The target is a TonB C-terminal domain-containing protein from Acetobacteraceae.

Target sequence: MNAFFAKRGYVVLGCVLISACSPSPQVSAAGAGFTKSERVSGPNPYYPFEALKNGESAKVMLKVDVDRSGHPHNCRVDHSSNVHFNASALQFCQKSEFKAATMNGAAVEDVGRDFPVNYSSD

Starting nanobody, numbered sequentially along the chain: QVQLVESGGGLVQPGGSLRLSCAASGSISGVNYMGWYRQAPGKQRELVAHITSDGNADYADSVKGRFTISRDNAKNTVYLQMNSLKPEDTAVYYCNEQKAESPGNRLRLRDGADSWGQGTQVTVSS

A model of the two together, with the target as the first chain:
Amino acid sequence: MNAFFAKRGYVVLGCVLISACSPSPQVSAAGAGFTKSERVSGPNPYYPFEALKNGESAKVMLKVDVDRSGHPHNCRVDHSSNVHFNASALQFCQKSEFKAATMNGAAVEDVGRDFPVNYSSD
Amino acid sequence: QVQLVESGGGLVQPGGSLRLSCAASGSISGVNYMGWYRQAPGKQRELVAHITSDGNADYADSVKGRFTISRDNAKNTVYLQMNSLKPEDTAVYYCNEQKAESPGNRLRLRDGADSWGQGTQVTVSS
């Protein structure tokens, strides 16, 4: 039941009046004041052994949601040039730690952040 | 520059075991990947096993469950324990580093320069 759906004006006003202590869940396309999340640590990705042996390479584009504590959630493949690398890229994403995104200095979620992972061998 | 010397090969019967050693001239504690390769007569050299600086190992399908790679950073040595040996394991075995470049979200592996040693012969009599 959308008990308060028709009262969006009240929710906005109430949020302002109660000091809006929660950051907004998502700030899309906002240029000023927004700093996107950035990966800061975690183990390196592994090179799939048979792919390395066969001289394969890949570019894997993931999407990830980074919470206000800098932890990744819902790592998922957006597109991949070689599916043999998808499991490695997903594990790399899931084991990464991030500096959280901020809006005007306050930590916010960064939903659907692009997370490319590239593999090559000589 | 790290120089690598293989040893521990020999002649064994099928089902036998050998332990190969790869002694490095310098520290390997910072080397991202160490690998064992083999080359049988008339065939291309193939990667058999590798181990990361974190101790994670992986293997060619043909040797899984029979071979174990390990590293001892304090001794600057990498080992290949080979059990349940078969005639098709007959080859010259080489070790080498694989240089990993992992800036950001990239992983590029390169063979360590042209630093292949003479290898160590493993012969499994049929």

All structures and outcomes here are computed predictions, untested by experiment.

## Variant 1: D111S

D111S removes a negative charge from the binder's CDR3, where Asp111 has no steady contact with the target. Predicted binding after this substitution is about the same.

Ser111 makes no steady contact either, which probably explains the neutral result, although binder Ala60 now meets target Lys53. The starting nanobody remains the parent sequence, the best design so far and the basis for the next substitution.

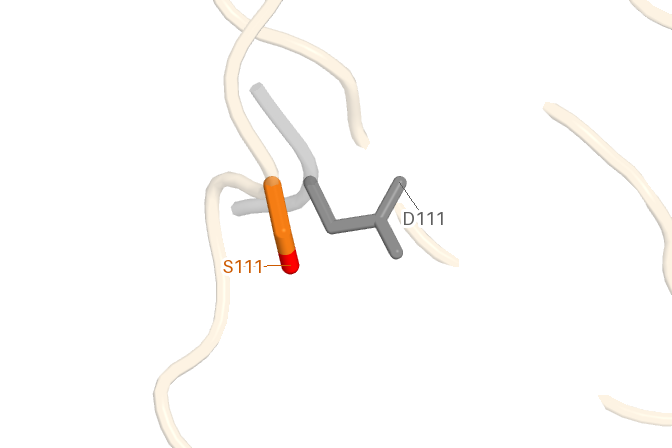
D111S is shown with the old side chain in gray and the new one in orange; target residues, otherwise blue, are too distant to be drawn. Throughout, dashed lines are the polar contacts of just the one model drawn; the discussion ignores those that don't recur across predictions.

## Variant 2: N105F and L109Q

Both substitutions fall in CDR3. Asn105 rests against target Phe92 and Phe115 and hydrogen-bonds to the backbone of Pro116, while Leu109 lies against target Tyr47 and Leu52. Their backbones also pair with the target's, at Asn118 for the first and at Ser120 and Asp122 for the second. Following N105F and L109Q, the nanobody is predicted to bind far more weakly.

No reliable pose emerges, so the new contacts are unknown. A ring may be too bulky at 105, or glutamine too polar for the hydrophobic patch at 109. Neither is kept.

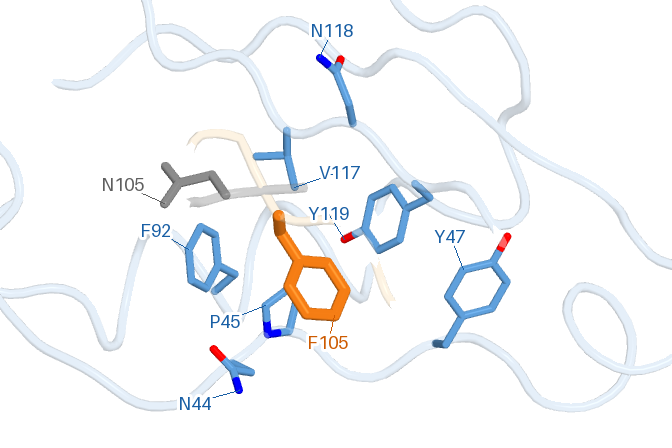
N105F is shown among target residues including Tyr47, Phe92, Val117 and Asn118.

## Variant 3: S102R and L107Y

In CDR3, Ser102 touches and hydrogen-bonds to target Asn44. Leu107 nestles among target Pro45, Tyr46, Tyr47 and Tyr119, its backbone pairing with Asn118 and Ser120. With S102R and L107Y in place, predicted engagement of the target is far worse than for the parent sequence.

The complex cannot be modelled with confidence, and the pair is dropped. Tyrosine may overfill the space that leucine occupies, though the long, charged arginine could also contribute.

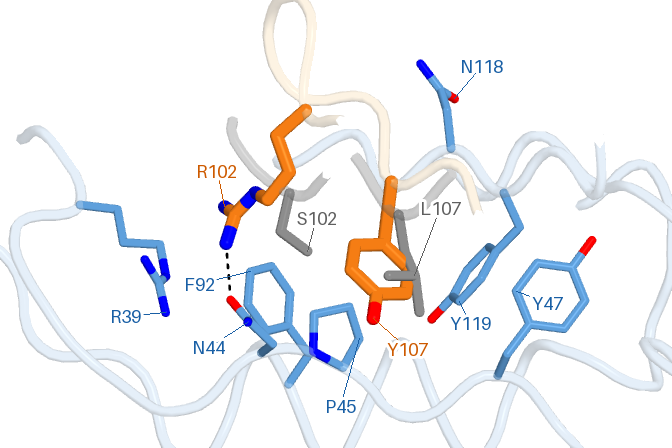
L107Y and S102R appear with target residues including Arg39, Asn44, Pro45, Tyr47 and Tyr119.

## Variant 4: H50K and L109Q

H50K replaces a CDR2 histidine that leans on target Phe49, while L109Q again changes the leucine beside target Tyr47 and Leu52. Computed binding after these substitutions is greatly reduced.

There is no dependable structure to inspect. Both put strongly polar groups against hydrophobic surface, where shedding water is costly, so either could be responsible. The parent sequence stands.

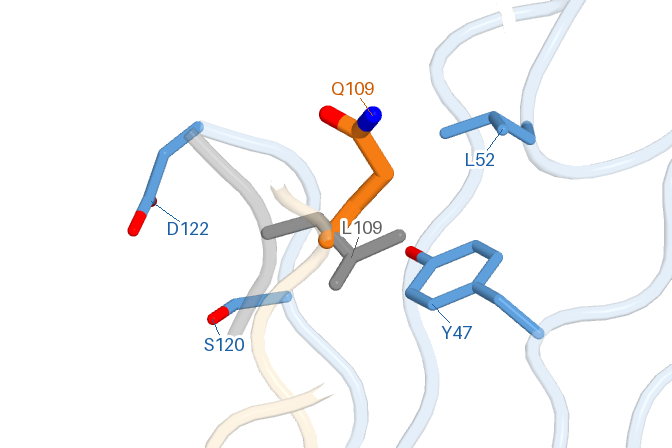
L109Q is shown beside target Tyr47, Leu52, Ser120 and Asp122.

## Variant 5: D58L and L107S

D58L makes a CDR2 contact with target Phe49 nonpolar, and L107S shrinks the leucine that sits among the target's proline and tyrosine rings. Following these changes, the nanobody is expected to bind far more weakly.

Its placement is uncertain, and both are discarded. Serine probably leaves those rings poorly covered, but the loss of binder Asp58 may matter too.

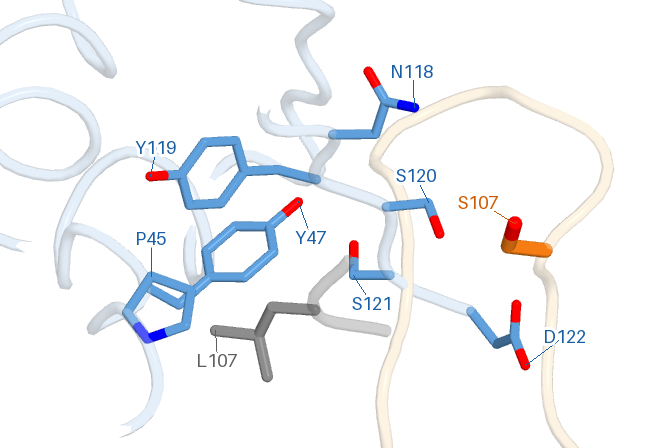
L107S is laid onto the parent's pose, near target Pro45, Tyr47, Asn118, Tyr119 and Ser120.

## Variant 6: Y59L and S102A

Tyr59 in CDR2 only grazes target Phe49 and Glu50, while binder Ser102 hydrogen-bonds to target Asn44. With Y59L and S102A in place, the target is predicted to be engaged better than by the parent sequence.

Leu59 just brushes target Phe49, and Ala102 stays against Asn44 without the hydrogen bond. That bond appears dispensable, perhaps because water can supply an equivalent. The contacts do not explain the gain or show which substitution provides it. Both are carried forward.

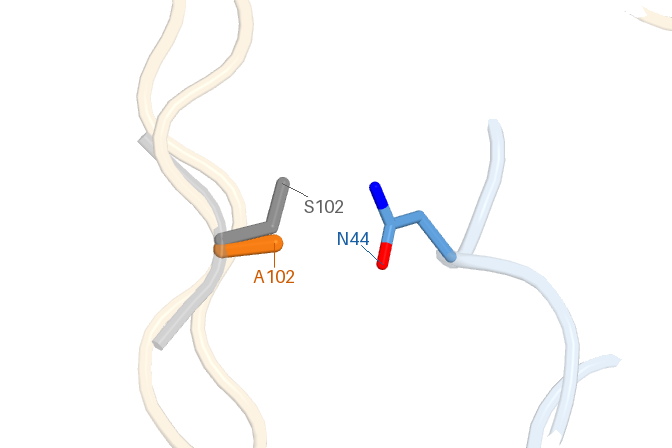
S102A is shown next to target Asn44.

## Variant 7: D58Y and R108Y

Tyrosines replace binder Asp58, which lies against target Phe49, and CDR3 Arg108, which forms a salt bridge with target Asp122. Predicted binding after D58Y and R108Y is sharply reduced.

No trustworthy pose is found. Tyrosine cannot preserve the charge pair at 108 and may crowd target Phe49 from position 58, but these possibilities cannot be separated. Neither substitution is retained.

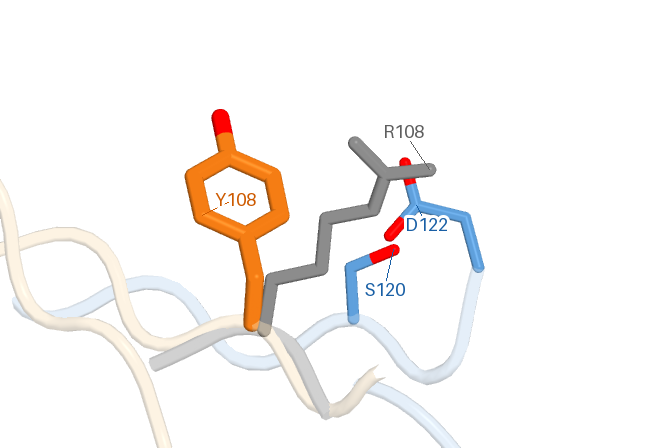
R108Y appears with target Ser120 and Asp122.

## Variant 8: Q98V and L109N

In CDR3, Q98V changes a glutamine that scarcely reaches target Leu52, and L109N changes the leucine covering target Tyr47 and Leu52. Following this pair, modelled binding is far weaker.

The new contacts cannot be assigned reliably. Asparagine is close to leucine in size, so polarity at 109 is a plausible cause, as with glutamine, although Val98 may share the blame. The parent sequence is unchanged.

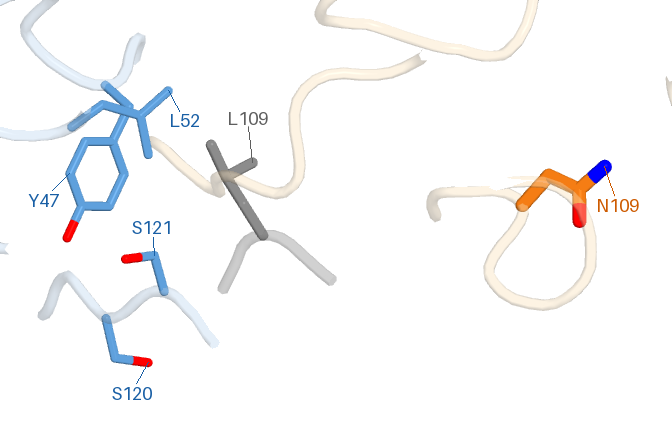
L109N is laid onto the parent's pose, with target Tyr47, Leu52, Ser120 and Ser121.

## Variant 9: N56I and R106T

Asn56 in CDR2 has no lasting target contact, and Arg106 in CDR3 only skims target Asn118 in the current parent. With N56I and R106T in place, computed engagement of the target is better than before.

Ile56 now rests on target Tyr46, and Thr106 sits against Asn118. Isoleucine plausibly adds hydrophobic contact with the ring, while threonine, a branched residue that favors extended backbones, may suit a segment paired with a target strand. Either could account for the gain, and both join the parent sequence.

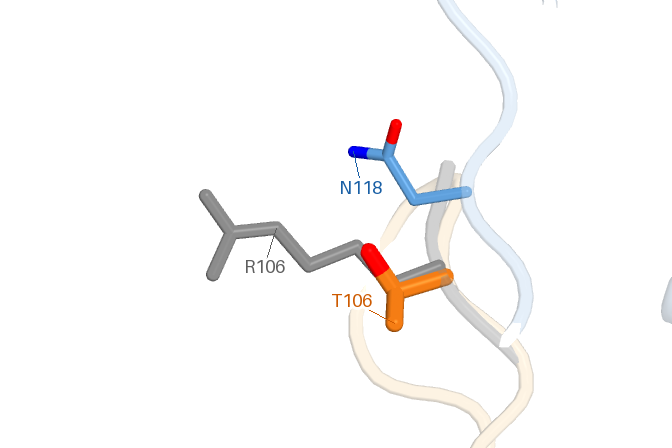
R106T is shown beside target Asn118.

## Variant 10: L107R and D111E

L107R puts a charge at the binder position surrounded by target Pro45, Tyr46, Tyr47 and Tyr119. D111E lengthens binder Asp111, which in this parent hydrogen-bonds to target Ser121. Binding after these substitutions is predicted to fall steeply.

The pose is unresolved, and the pair is set aside. Arginine is probably too long and too polar for the leucine's site, though glutamate could also disturb the bond to Ser121.

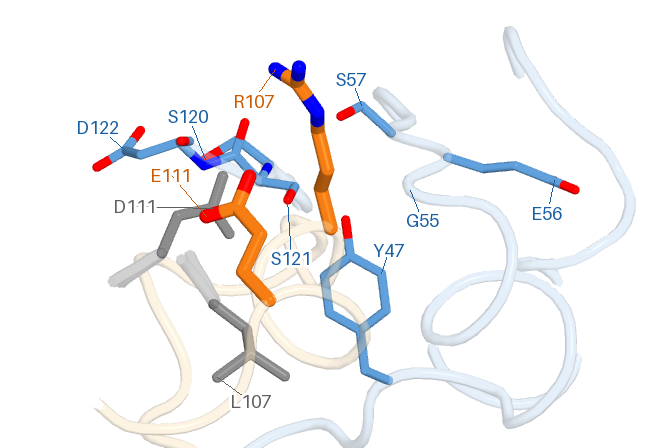
L107R and D111E are laid onto the parent's pose, near target residues including Tyr47, Glu56, Ser121 and Asp122.

## Variant 11: R110K

R110K exchanges one positive residue for another where CDR3 forms a salt bridge with target Asp122. Following R110K, the nanobody is predicted to bind about as strongly as before.

Lys110 keeps the salt bridge, suggesting that this contact does not need arginine's particular shape. With no clear gain, the parent sequence retains Arg110.

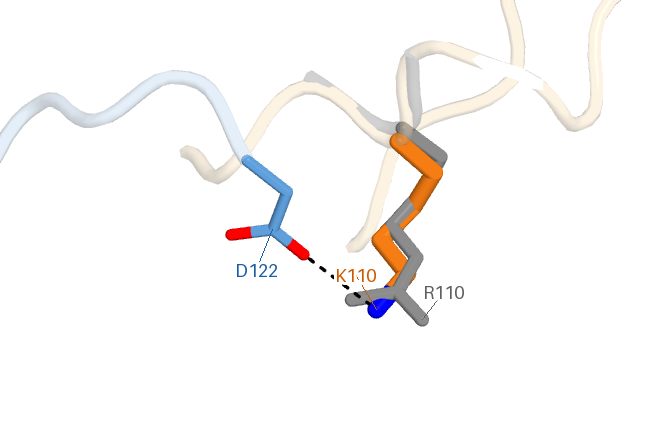
R110K appears next to target Asp122.

## Variant 12: V31T and L107N

V31T adds a hydroxyl in CDR1, where Val31 lightly touches target Asn44. L107N places an amide where leucine meets target Pro45 and three tyrosines. With both in place, the target is engaged far worse in the prediction than by the parent sequence.

No convincing complex results, and neither is kept. Since asparagine roughly preserves leucine's size, lost hydrophobic character at 107 is the likelier cause, though V31T is not tested alone.

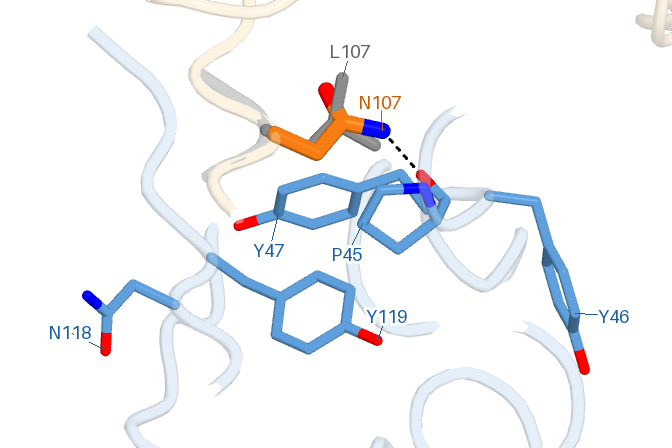
L107N is shown with target Pro45, Tyr46, Tyr47, Asn118 and Tyr119.

## Variant 13: N105R

N105R alone replaces the CDR3 asparagine that lies against target Phe92 and Phe115 and bonds to the backbone at Pro116 and Asn118. Predicted binding after N105R is greatly reduced.

Arginine's contacts are uncertain, but here the loss belongs to a single substitution. Together with the earlier phenylalanine variant, it suggests that the site needs a compact side chain able to hydrogen-bond to the target backbone. Asn105 stays.

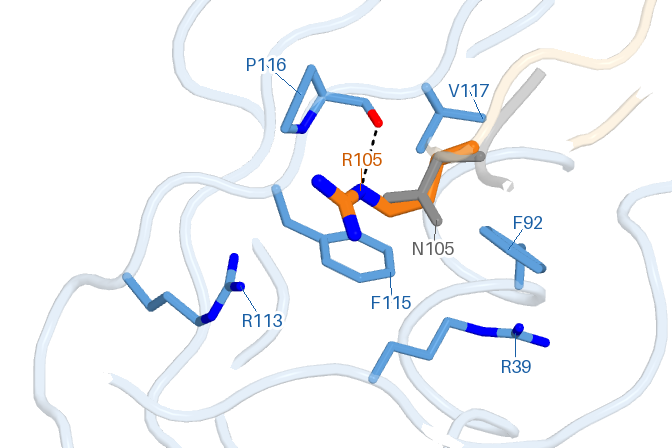
N105R appears among target Arg39, Phe92, Arg113, Phe115, Pro116 and Val117.

## Variant 14: D111Y

D111Y puts an aromatic ring in place of the binder aspartate that hydrogen-bonds to target Ser121. Following D111Y, the nanobody is expected to bind more weakly.

Tyr111 lies against target Asp122 and bonds to it through the binder backbone. The Ser121 bond is gone, as is a contact between binder Tyr33 and target Tyr46. Since serine was tolerated at 111 in the starting design, the ring's bulk may matter more than the lost charge. Asp111 is retained.

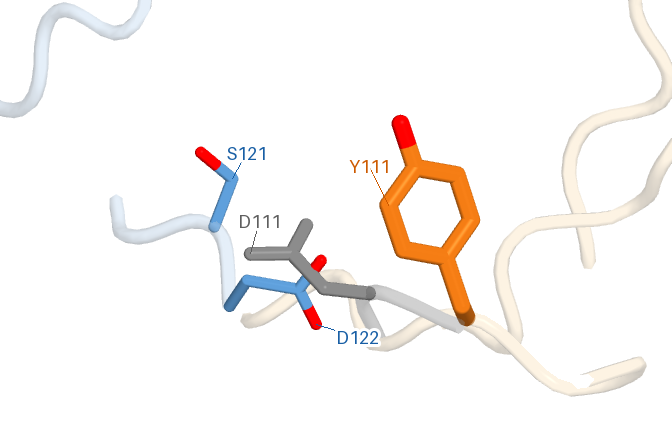
D111Y is shown beside target Ser121 and Asp122.

## Variant 15: Q98K

Q98K lengthens the CDR3 residue that only brushes target Leu52 and makes it positive. With Q98K in place, modelled engagement of the target is better than for the parent sequence.

Lys98 now rests against Leu52, although binder Tyr33 loses contact with target Tyr46 and Tyr47. No salt bridge to the target appears, so the benefit may come from lysine's long hydrocarbon stem reaching the leucine. Q98K is carried forward.

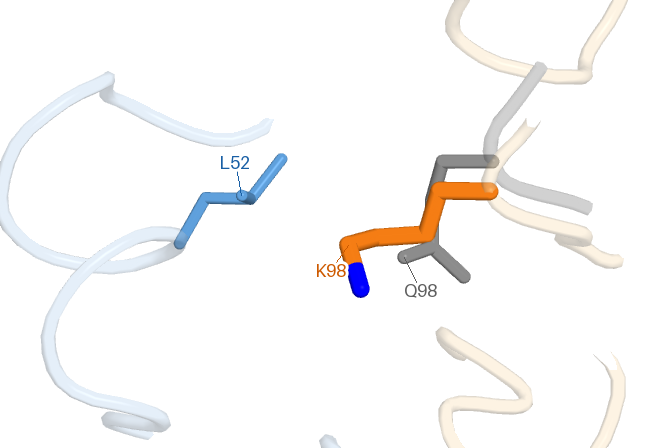
Q98K appears with target Leu52.

## Variant 16: H50F and L109M

In this parent, binder His50 touches target Phe49 and Leu52, and binder Leu109 touches target Tyr47, Leu52 and Ser121. Predicted binding after H50F and L109M is improved.

Phe50 keeps both of histidine's partners. Met109 keeps Tyr47 and the backbone bonds to target Ser120 and Asp122, but gives up Leu52 and Ser121. Elsewhere, binder Tyr33 regains target Tyr47, and framework Leu47 meets target Leu52.

Unlike the polar residues tried at these positions, phenylalanine and methionine offer hydrophobic surface to a hydrophobic patch, which is the likely reason they suit it. Their separate contributions are unknown, and both are kept.

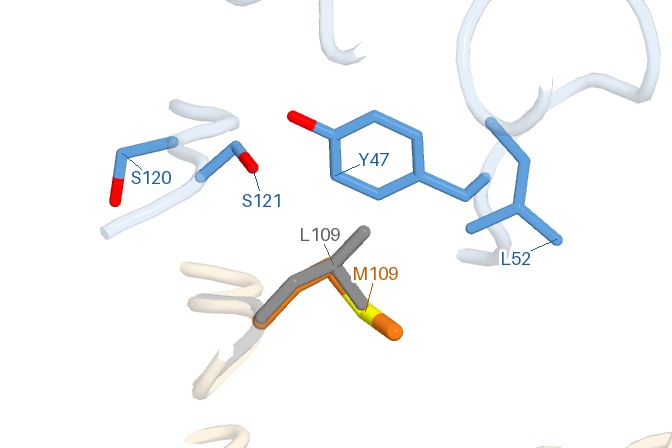
L109M is shown with target Tyr47, Leu52, Ser120 and Ser121.

## What the predictions favor

The best design overall combines H50F, N56I, Y59L, Q98K, S102A, R106T and L109M. It is predicted to bind far better than the starting nanobody, with a confidently modelled interface.

Final sequence: QVQLVESGGGLVQPGGSLRLSCAASGSISGVNYMGWYRQAPGKQRELVAFITSDGIADLADSVKGRFTISRDNAKNTVYLQMNSLKPEDTAVYYCNEKKAEAPGNTLRMRDGADSWGQGTQVTVSS

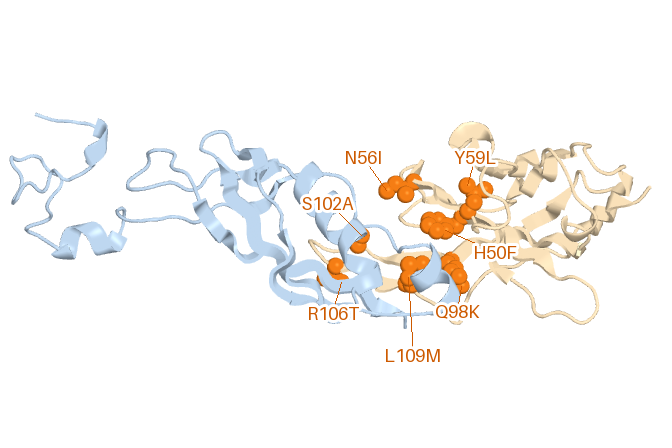
The final complex shows the target in pale blue and the binder in pale orange, with substituted side chains as orange spheres.

The predictions favor a CDR3 that runs alongside the target's last strand, with binder positions 105, 107 and 109 pairing backbone to backbone with target Asn118, Ser120 and Asp122. The preferred side chains are a compact asparagine at 105, leucine at 107 among the target's proline and tyrosines, and methionine or leucine at 109 against target Tyr47. Threonine fits between them at 106.

They also favor nonpolar cover for target Tyr46, Phe49 and Leu52, supplied by binder Ile56, Phe50, Leu47 and probably the stem of Lys98. Binder Tyr33, Asp58 and Ala60 complete the contacts with this region. Alanine suffices at binder position 102, and either arginine or lysine serves at 110.

The clearest binder substitutions to avoid are arginine at 105 and tyrosine at 111, each predicted to weaken binding on its own. Evidence from paired substitutions is less direct, but argues for caution with phenylalanine at 105, lysine at 50, and replacing Asp58 or Arg108. Most consistently, the predictions disfavor variants that put polar or oversized side chains at 107, or polar amides at 109.